The starting design was a 71-residue minibinder that laid two helices against a bacterial transglutaminase-like domain-containing protein.

Target sequence: MSDRISTQAPVLDGQNLEPTLAPSYFIDSDNAAVQTFAEGVVGNGGDDIDRGVQLYYAVRDSIRYDPYDINCTPEGFRASTCLERARGFCITKAALLAASARAVGIPSRVGYGDVRNHLATPRLIEFMGTDEFVFHGYTELSLEGRWVKATPAFNLSLCERFGVLPLEFDGREDSLFHPYDAAGRRHMEYVRQRGSYDEIPFDDIMAAFHKYYPRAMERGFRVQDADFESDAGQDSNSQEGQSLEQQ

Starting design: NEELKEELEEAQREFRKAAKRYRKFLKRYYKSYSAGEFDEDLRKELIRHEKRFQKAGEKFVEALKKYLKNQ

Folding the sequences together gives this model.
């Protein structure tokens, strides 16, 4: 055992990591359910890379992505609410990963960027009025002395319905949306960076949602009488409904 | 109550077991993918593991909600 494990905390010691380890209103890592979830995932073994990877896949695949019902209130954006609903979207799932990481001692932040060609159904695009998503959320984890980005938004079964590969995460390299889908066409692309935060910048996000998605906000950001996963299966980015097995 | 606590503890054990199996399979999946040995059977197995893991997580969260509600 002669690897660089000793460089984790000291490499970051010149920064105040307390805000990235402390619970906050939205990244409520002191919530009993969040703590029990995180501890249930990681158990009592493994290093921080193992734990970060375990948490990533737990959030990615145990919490459904559902942009048809976004509760745009402070309570609705809490990590614990995402866990309780077992449903979220890019912003709240990123917060849940961050909160779960803090609960087990891994410094974490949430980050945002604006994305073009967001993975969406025609119904969602019509509802939002655009295929661009402002403040698309991801998580940063401090692993082996480095900040590594992870995007836990899209669960595996949803990616299968869209005919795209899921984002994998190994705890060492950033895992962000690829500019190409499984068929080699462009998929999602970050077009603006909005930075990283120790807490969800809720007021800024709401201001942006009101500016860019006024009809969706007026309707409580709830698509009536539809199911996102059902729509994805009929209306995937791949024309003949290609699955991961046809890549 | 004690019945709800027992349900939560069982759901937590099953979730951790499912998470360990999923992680172990993911390591095998990445190894095969890197070596160019990925095939359709491995993809089907990946999806089965994800679905089992997803179900175990949902049961765990449901049990946790019930327990916390009745403290």
């Amino acid at each position: 055992m002669s690897d660089r494990i000793s460089t984790q905390a000291p490499v970051l010691d010149g920064q105040n990591l307390e805000p990235t380890l402390a619970p906050s209103y939205f990244i409520d890592s002191d919530n009993a359910a969040v703590q029990t979830f995180a501890e249930g995932v990681v158990g009592n073994g493994g290093d921080d890379i193992d734990r970060g990877v375990q948490l990533y896949y737990a959030v990615r695949d145990s919490i459904r992505y559902d942009p048809y019902d976004i509760n745009c209130t402070p309570e609705g954006f809490r990590a614990s609410t995402c866990l309780e609903r077992a449903r979220g979207f890019c912003i709240t799932k990123a917060a849940l990963l961050a909160a779960s990481a803090r609960a087990v001692g891994i410094p974490s932040r949430v980050g945002y960027g604006d994305v073009r060609n967001h993975l969406a159904t025609p119904r969602l695009i019509e509802f939002m009025g655009t295929d661009e998503f402002v403040f698309h959320g991801y998580t940063e984890l401090s692993l082996e002395g480095r900040w590594v980005k992870a995007t836990p938004a899209f669960n595996l079964s949803l990616c299968e319905r869209f005919g795209v590969l899921p984002l994998e995460f190994d705890g060492r390299e950033d895992s962000l949306f690829h500019p190409y889908d499984a068929a080699g066409r462009r998929h999602m692309e970050y077009v603006r960076q909005r930075g990283s935060y120790d807490e969800i910048p809720f007021d800024d996000i709401m201001a942006a949602f009101h500016k860019y998605y006024p009809r969706a906000m007026e309707r409580g950001f709830r698509v009536q009488d539809a199911d996102f996963e059902s729509d994805a299966g009929q209306d995937s980015n791949s024309q003949e409904g290609q699955s991961l097995e046809q890549q | 109550n004690e019945e709800l606590k027992e349900e939560l503890e069982e759901a937590q054990r099953e979730f951790r077991k499912a998470a360990k199996r999923y992680r172990k399979f993911l390591k095998r999946y990445y190894k095969s993918y890197s070596a160019g040995e990925f095939d359709e059977d491995l993809r089907k197995e990946l999806i089965r593991h994800e679905k089992r893991f997803q179900k175990a997580g949902e049961k765990f969260v449901e049990a946790l909600k019930k327990y916390l509600k009745n403290q």

All structures and binding outcomes here were computed, and none came from an experiment. Residues belong to the binder unless marked as the target's.

On helix 1, F15 rested against target F37 and V41, L26 met target Y57, and Y22 and Y30 made hydrogen bonds. On helix 2, F53, F60, V61 and L64 supplied nonpolar packing, while R43 formed a salt bridge with target E160. This design was the first baseline, meaning the best so far, from which each variant was made.

## Variant 1

R43K+K44F+L64K was predicted to bind much worse, and no reliable pose emerged. L64 had sat against target A33 and T36, a patch probably ill suited to a charge, though disturbing the R43 salt bridge may also have mattered.

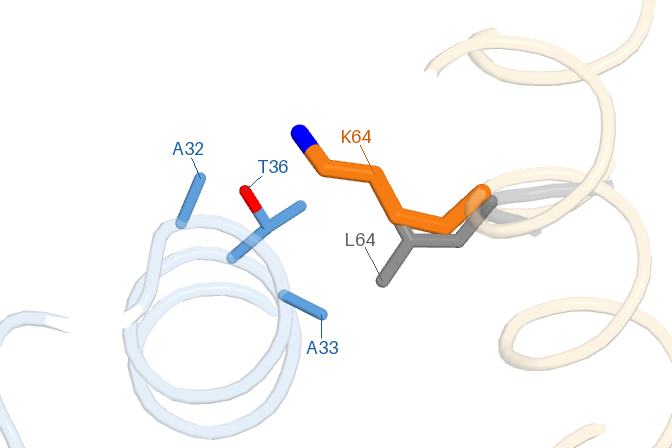
L64K laid onto the earlier pose, with the old side chain gray, the new one orange, and target A32, A33 and T36 blue. Only one of the repeated predictions is pictured each time, with dashes for its possible hydrogen bonds; the text follows the consensus of the predictions, so the two can differ.

## Variant 2

R23H+F53R was expected to hurt binding. Its placement was uncertain, but R23 had touched target Q54 and F53 had covered target A58, whose methyl group would offer arginine little.

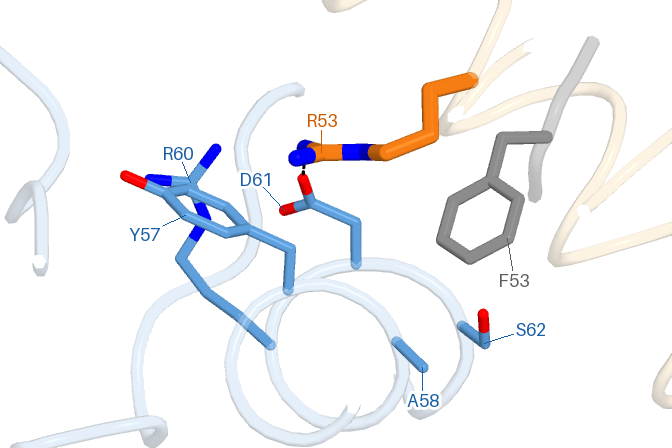
F53R near target Y57, A58 and D61.

## Variant 3

R23E+I47F left predicted binding about the same and was not kept. E23 hydrogen-bonded to target Q54, and F47 reached target L156 and E160, which isoleucine had only grazed. L64 lost target T36, possibly offsetting those gains.

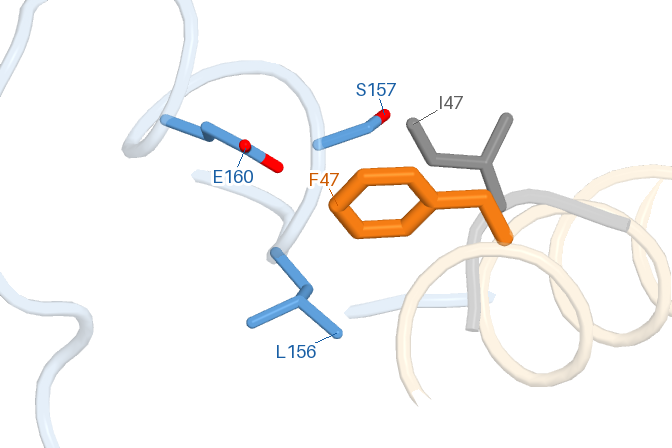
I47F by target L156, S157 and E160, with the old binder laid onto the new pose.

## Variant 4

Y22W+L64R+K65R was predicted to weaken binding greatly, and the complex could not be modelled with confidence. Tryptophan lacks the hydroxyl that Y22 had offered target D61, and position 64 again received a charge. Either could have been responsible.

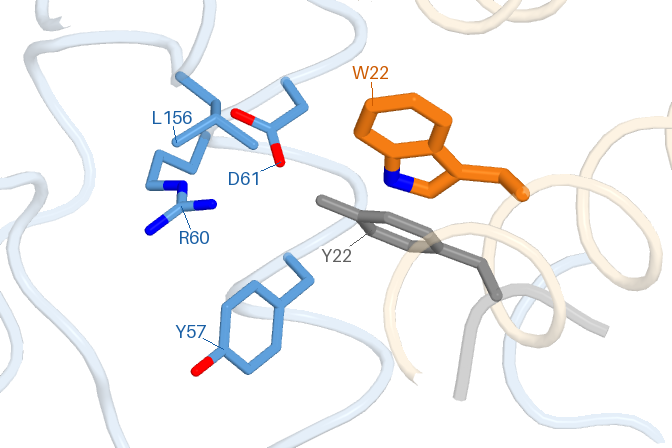
Y22W among target Y57, R60, D61 and L156.

## Variant 5

Y22F+L64F was predicted to bind much better and became the baseline. F22 traded the hydrogen bond to target D61 for packing against target Y57, while F64 kept target A33 and T36 and added target L83. Both rings plausibly suited these partly nonpolar surfaces.

The pose also shifted. K27 paired with target D50 and Y30 bonded to the backbone of target F169, while R43 lost its salt bridge. Neither replacement could be credited alone.

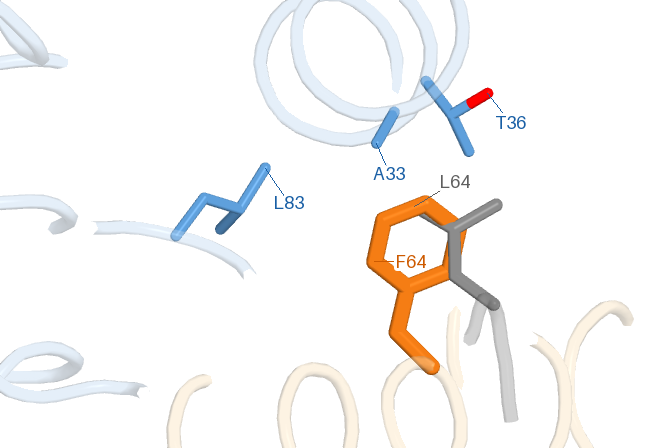
L64F against target A33, T36 and L83.

## Variant 6

A19V+I47V+F60W was expected to hurt badly, with no dependable pose. F60 had lain against target T36 and F37, where tryptophan may have been too bulky. Shortening I47 may also have cost its contact with target P166.

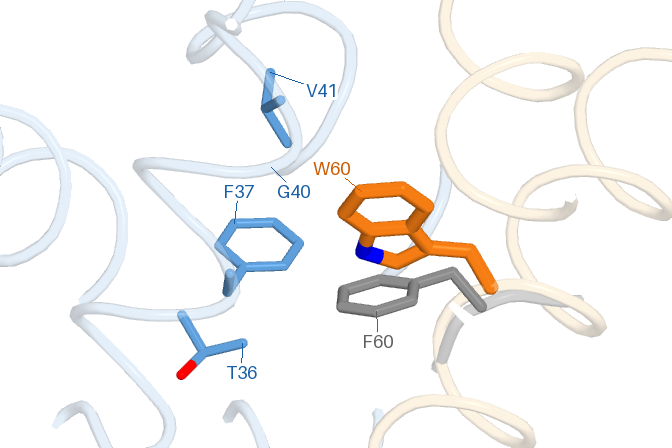
F60W beside target T36, F37, G40 and V41.

## Variant 7

With R23Q+Q54N, the design was predicted to bind much worse. Q23 gained hydrogen bonds to target D50 and Q54, and N54 gained one to target D61, where the old residues had only packed. V61 lost target A86, but the contacts did not explain so large a drop.

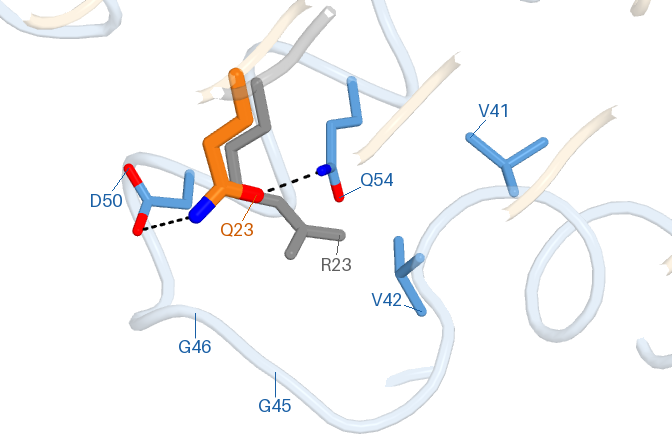
R23Q near target V41, D50 and Q54.

## Variant 8

Y30A+K51E was predicted to weaken binding sharply. Alanine removed the hydrogen bonds from Y30 to target Y57 and the target F169 backbone. K51 had touched target L156 and paired with target E160, which would tend to repel glutamate. Both links disappeared, and the binder adopted a different pose.

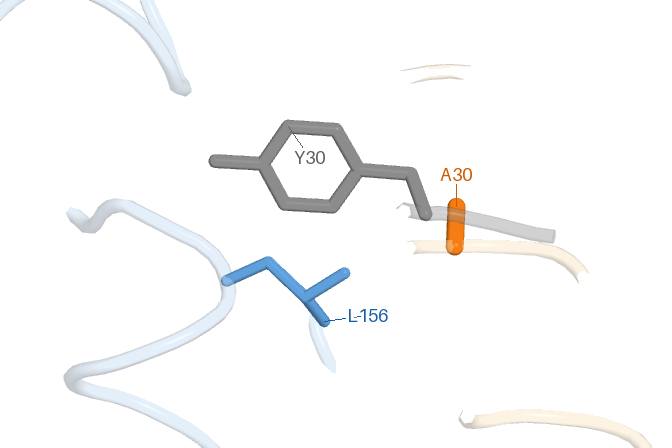
Y30A and target L156, with the old binder laid onto the new pose.

## Variant 9

R43H+Q54E+L68E was expected to hurt considerably. H43 still touched target L165, but E54 placed a negative charge beside target D61, and E68 lost the leucine's contact with target E84. Repulsion from these target acids was a likely cause.

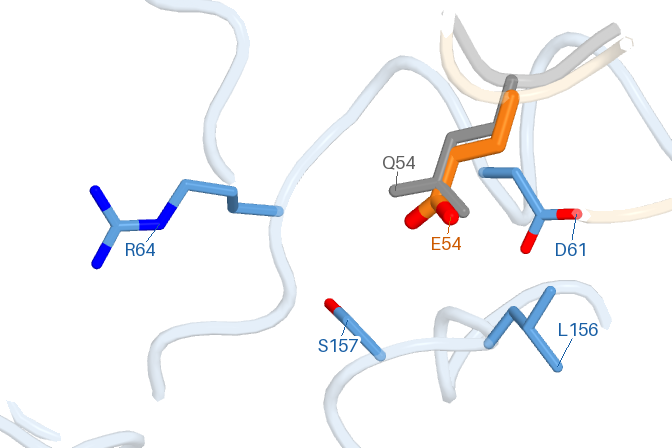
Q54E with target D61, R64, L156 and S157.

## Variant 10

F15L+L46N+F60G was predicted to bind far worse and gave no trustworthy pose. The two phenylalanines had covered target T36, F37 and V41, and L46 had touched target E168. Lost nonpolar surface probably mattered, and glycine may also have loosened helix 2.

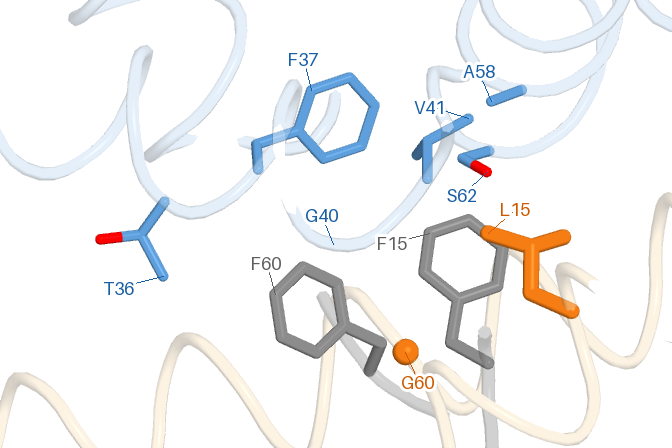
F15L and F60G around target T36, F37, V41 and A58.

## Variant 11

L46Y+E50D+F64L was predicted to weaken binding. Y46 added hydrogen bonds to target R60 and E168, and D50 preserved the salt bridge to target R60. Back as leucine, however, position 64 no longer reached target L83, and I47 lost target P166. The lost packing may have outweighed the new bonds.

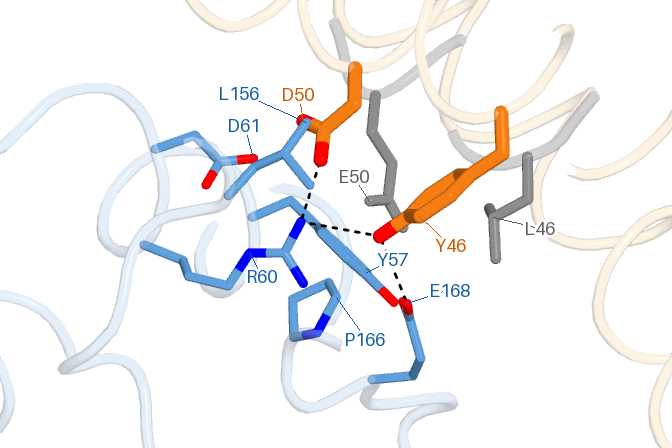
E50D and L46Y near target R60, D61, P166 and E168.

## Variant 12

F53L+V61I was predicted to strengthen binding greatly and was carried forward. L53 only brushed target Y57, where phenylalanine had covered target Y57 and A58, and I61 kept target F37 while losing target A86. F15 now reached target A58, and R16 engaged target G40 and V41, although Y30 lost its hydrogen bonds. The smaller residue at 53 may have let helix 1 settle differently, but the two replacements were not tested apart.

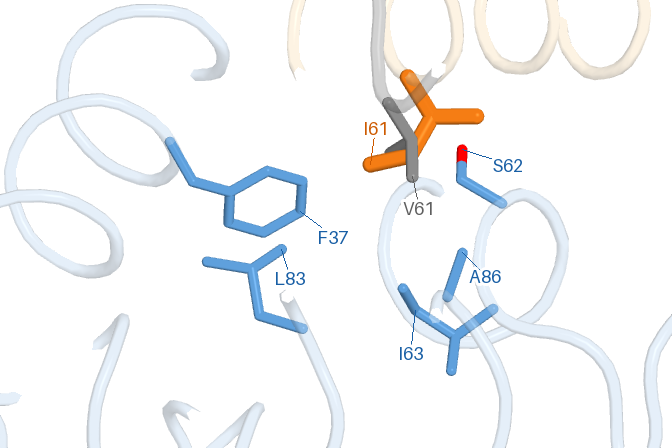
V61I among target F37, S62, I63, L83 and A86.

## Variant 13

Against the new baseline, R23W+K65V was predicted to bind worse. W23 spread over target I49, D50 and V53, exchanging a salt bridge to target D50 for a hydrogen bond. Position 65 stayed marginal. With contacts both gained and lost elsewhere, no clear cause stood out.

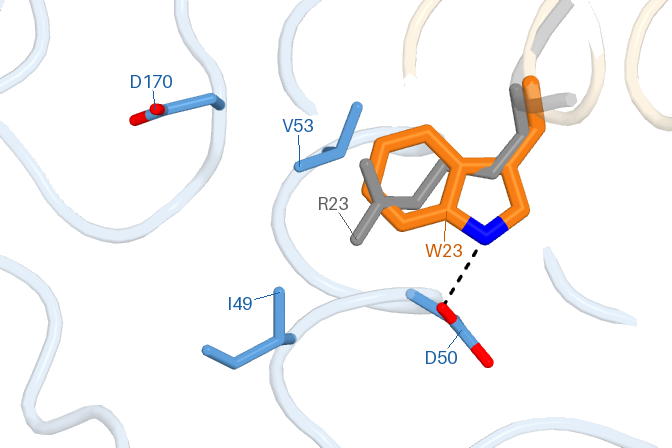
R23W by target I49, D50 and V53.

## Variant 14

Y30H+E50H was expected to hurt severely, and its pose was unresolved. Y30 had rested on target E168 and D170, and E50 had paired with target R60. Histidine, smaller than tyrosine and lacking glutamate's negative charge, probably filled neither role.

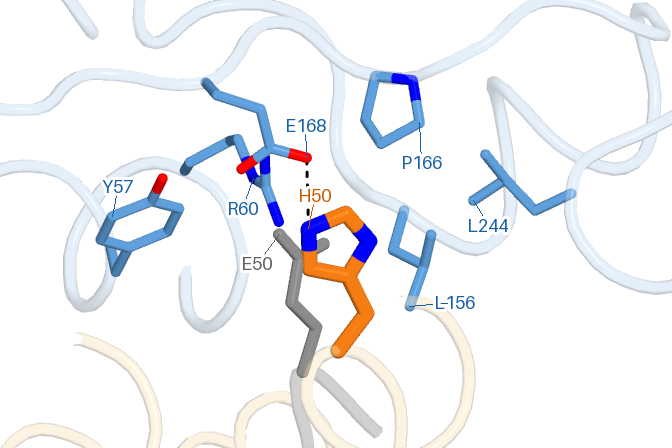
E50H near target Y57, R60 and E168.

## Variant 15

K55Q+L68A was predicted to bind much worse. Position 55 had no lasting contact before or after, whereas alanine at 68 gave up target A33. F64, R43 and L46 also lost contacts, suggesting that L68 had helped seat helix 2.

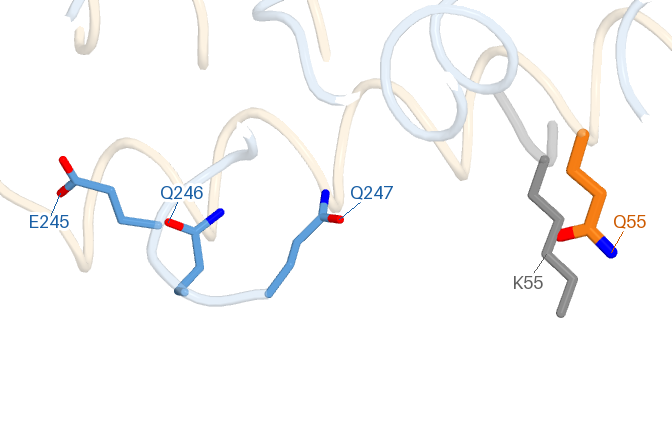
K55Q with target E245, Q246 and Q247.

## Variant 16

R23D+S34R+F60M was expected to help and became the baseline. S34 had made no steady contact, but R34 formed salt bridges with target D170 and E173, and Y30 bonded to the backbone of that loop. These gains may have outweighed two apparent costs. D23 faced target D50 with a like charge in place of a salt bridge, and M60 kept target V41 but lost target F37.

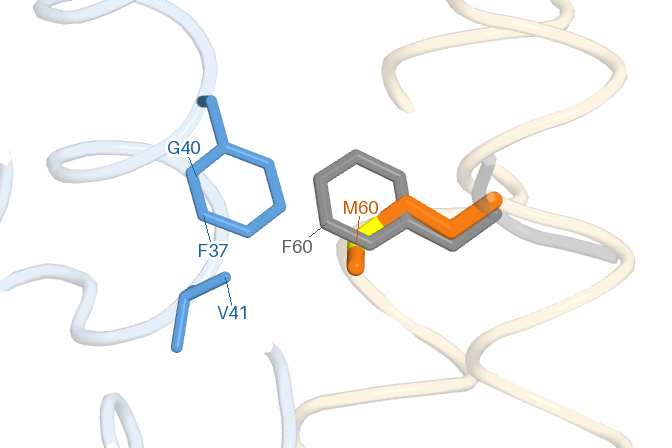
F60M beside target F37, G40 and V41.

## Variant 17

F15L+I47L+K51E was predicted to weaken binding substantially. In a shifted pose, L15 lost target A58, L47 left target L156 and P166 for target S157, and E51 lost the lysine's salt bridge to target E160. The charge reversal was again a plausible cause, though not an isolated one.

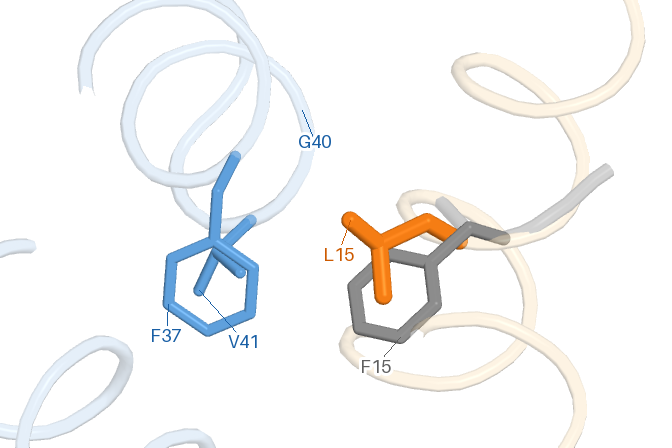
F15L by target F37, G40 and V41, with the old binder laid onto the new pose.

## The resulting design

Variant 16 was the best overall, with a confidently modelled interface, and was predicted to bind much better than the start. It carried Y22F+R23D+S34R+F53L+F60M+V61I+L64F.

Final sequence: NEELKEELEEAQREFRKAAKRFDKFLKRYYKSYRAGEFDEDLRKELIRHEKRLQKAGEKMIEAFKKYLKNQ

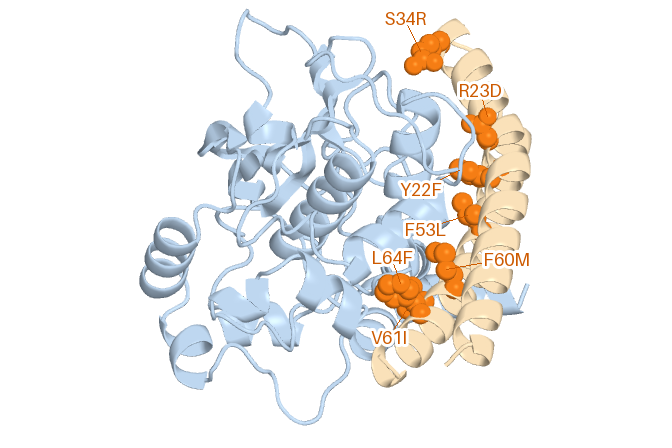
The final complex, with the target pale blue, the binder pale orange, and side chains that differ from the start as orange spheres.

## What the target favored

Because replacements always came in groups, the preferences of single positions remained inferences. The predictions favored a nonpolar core: F15 on target V41 and A58, F22 and L26 on target Y57, and M60, I61, F64 and L68 along the target helix from A33 to V41. Phenylalanine suited 15, 22 and 64, while leucine served at 53 and methionine at 60.

Around that core, they favored tyrosine at 30 against the target E168 to D170 loop and glutamine at 54 beside target D61. They also favored complementary charges, with R34 facing target D170 and E173, E50 facing target R60, and K51 facing target E160.

The predictions argued against a positive charge at 64, an acid at 51 or 54, tryptophan or glycine at 60, and smaller side chains at 15, 30 or 68. Extra hydrogen bonds alone were no guarantee of better predicted binding.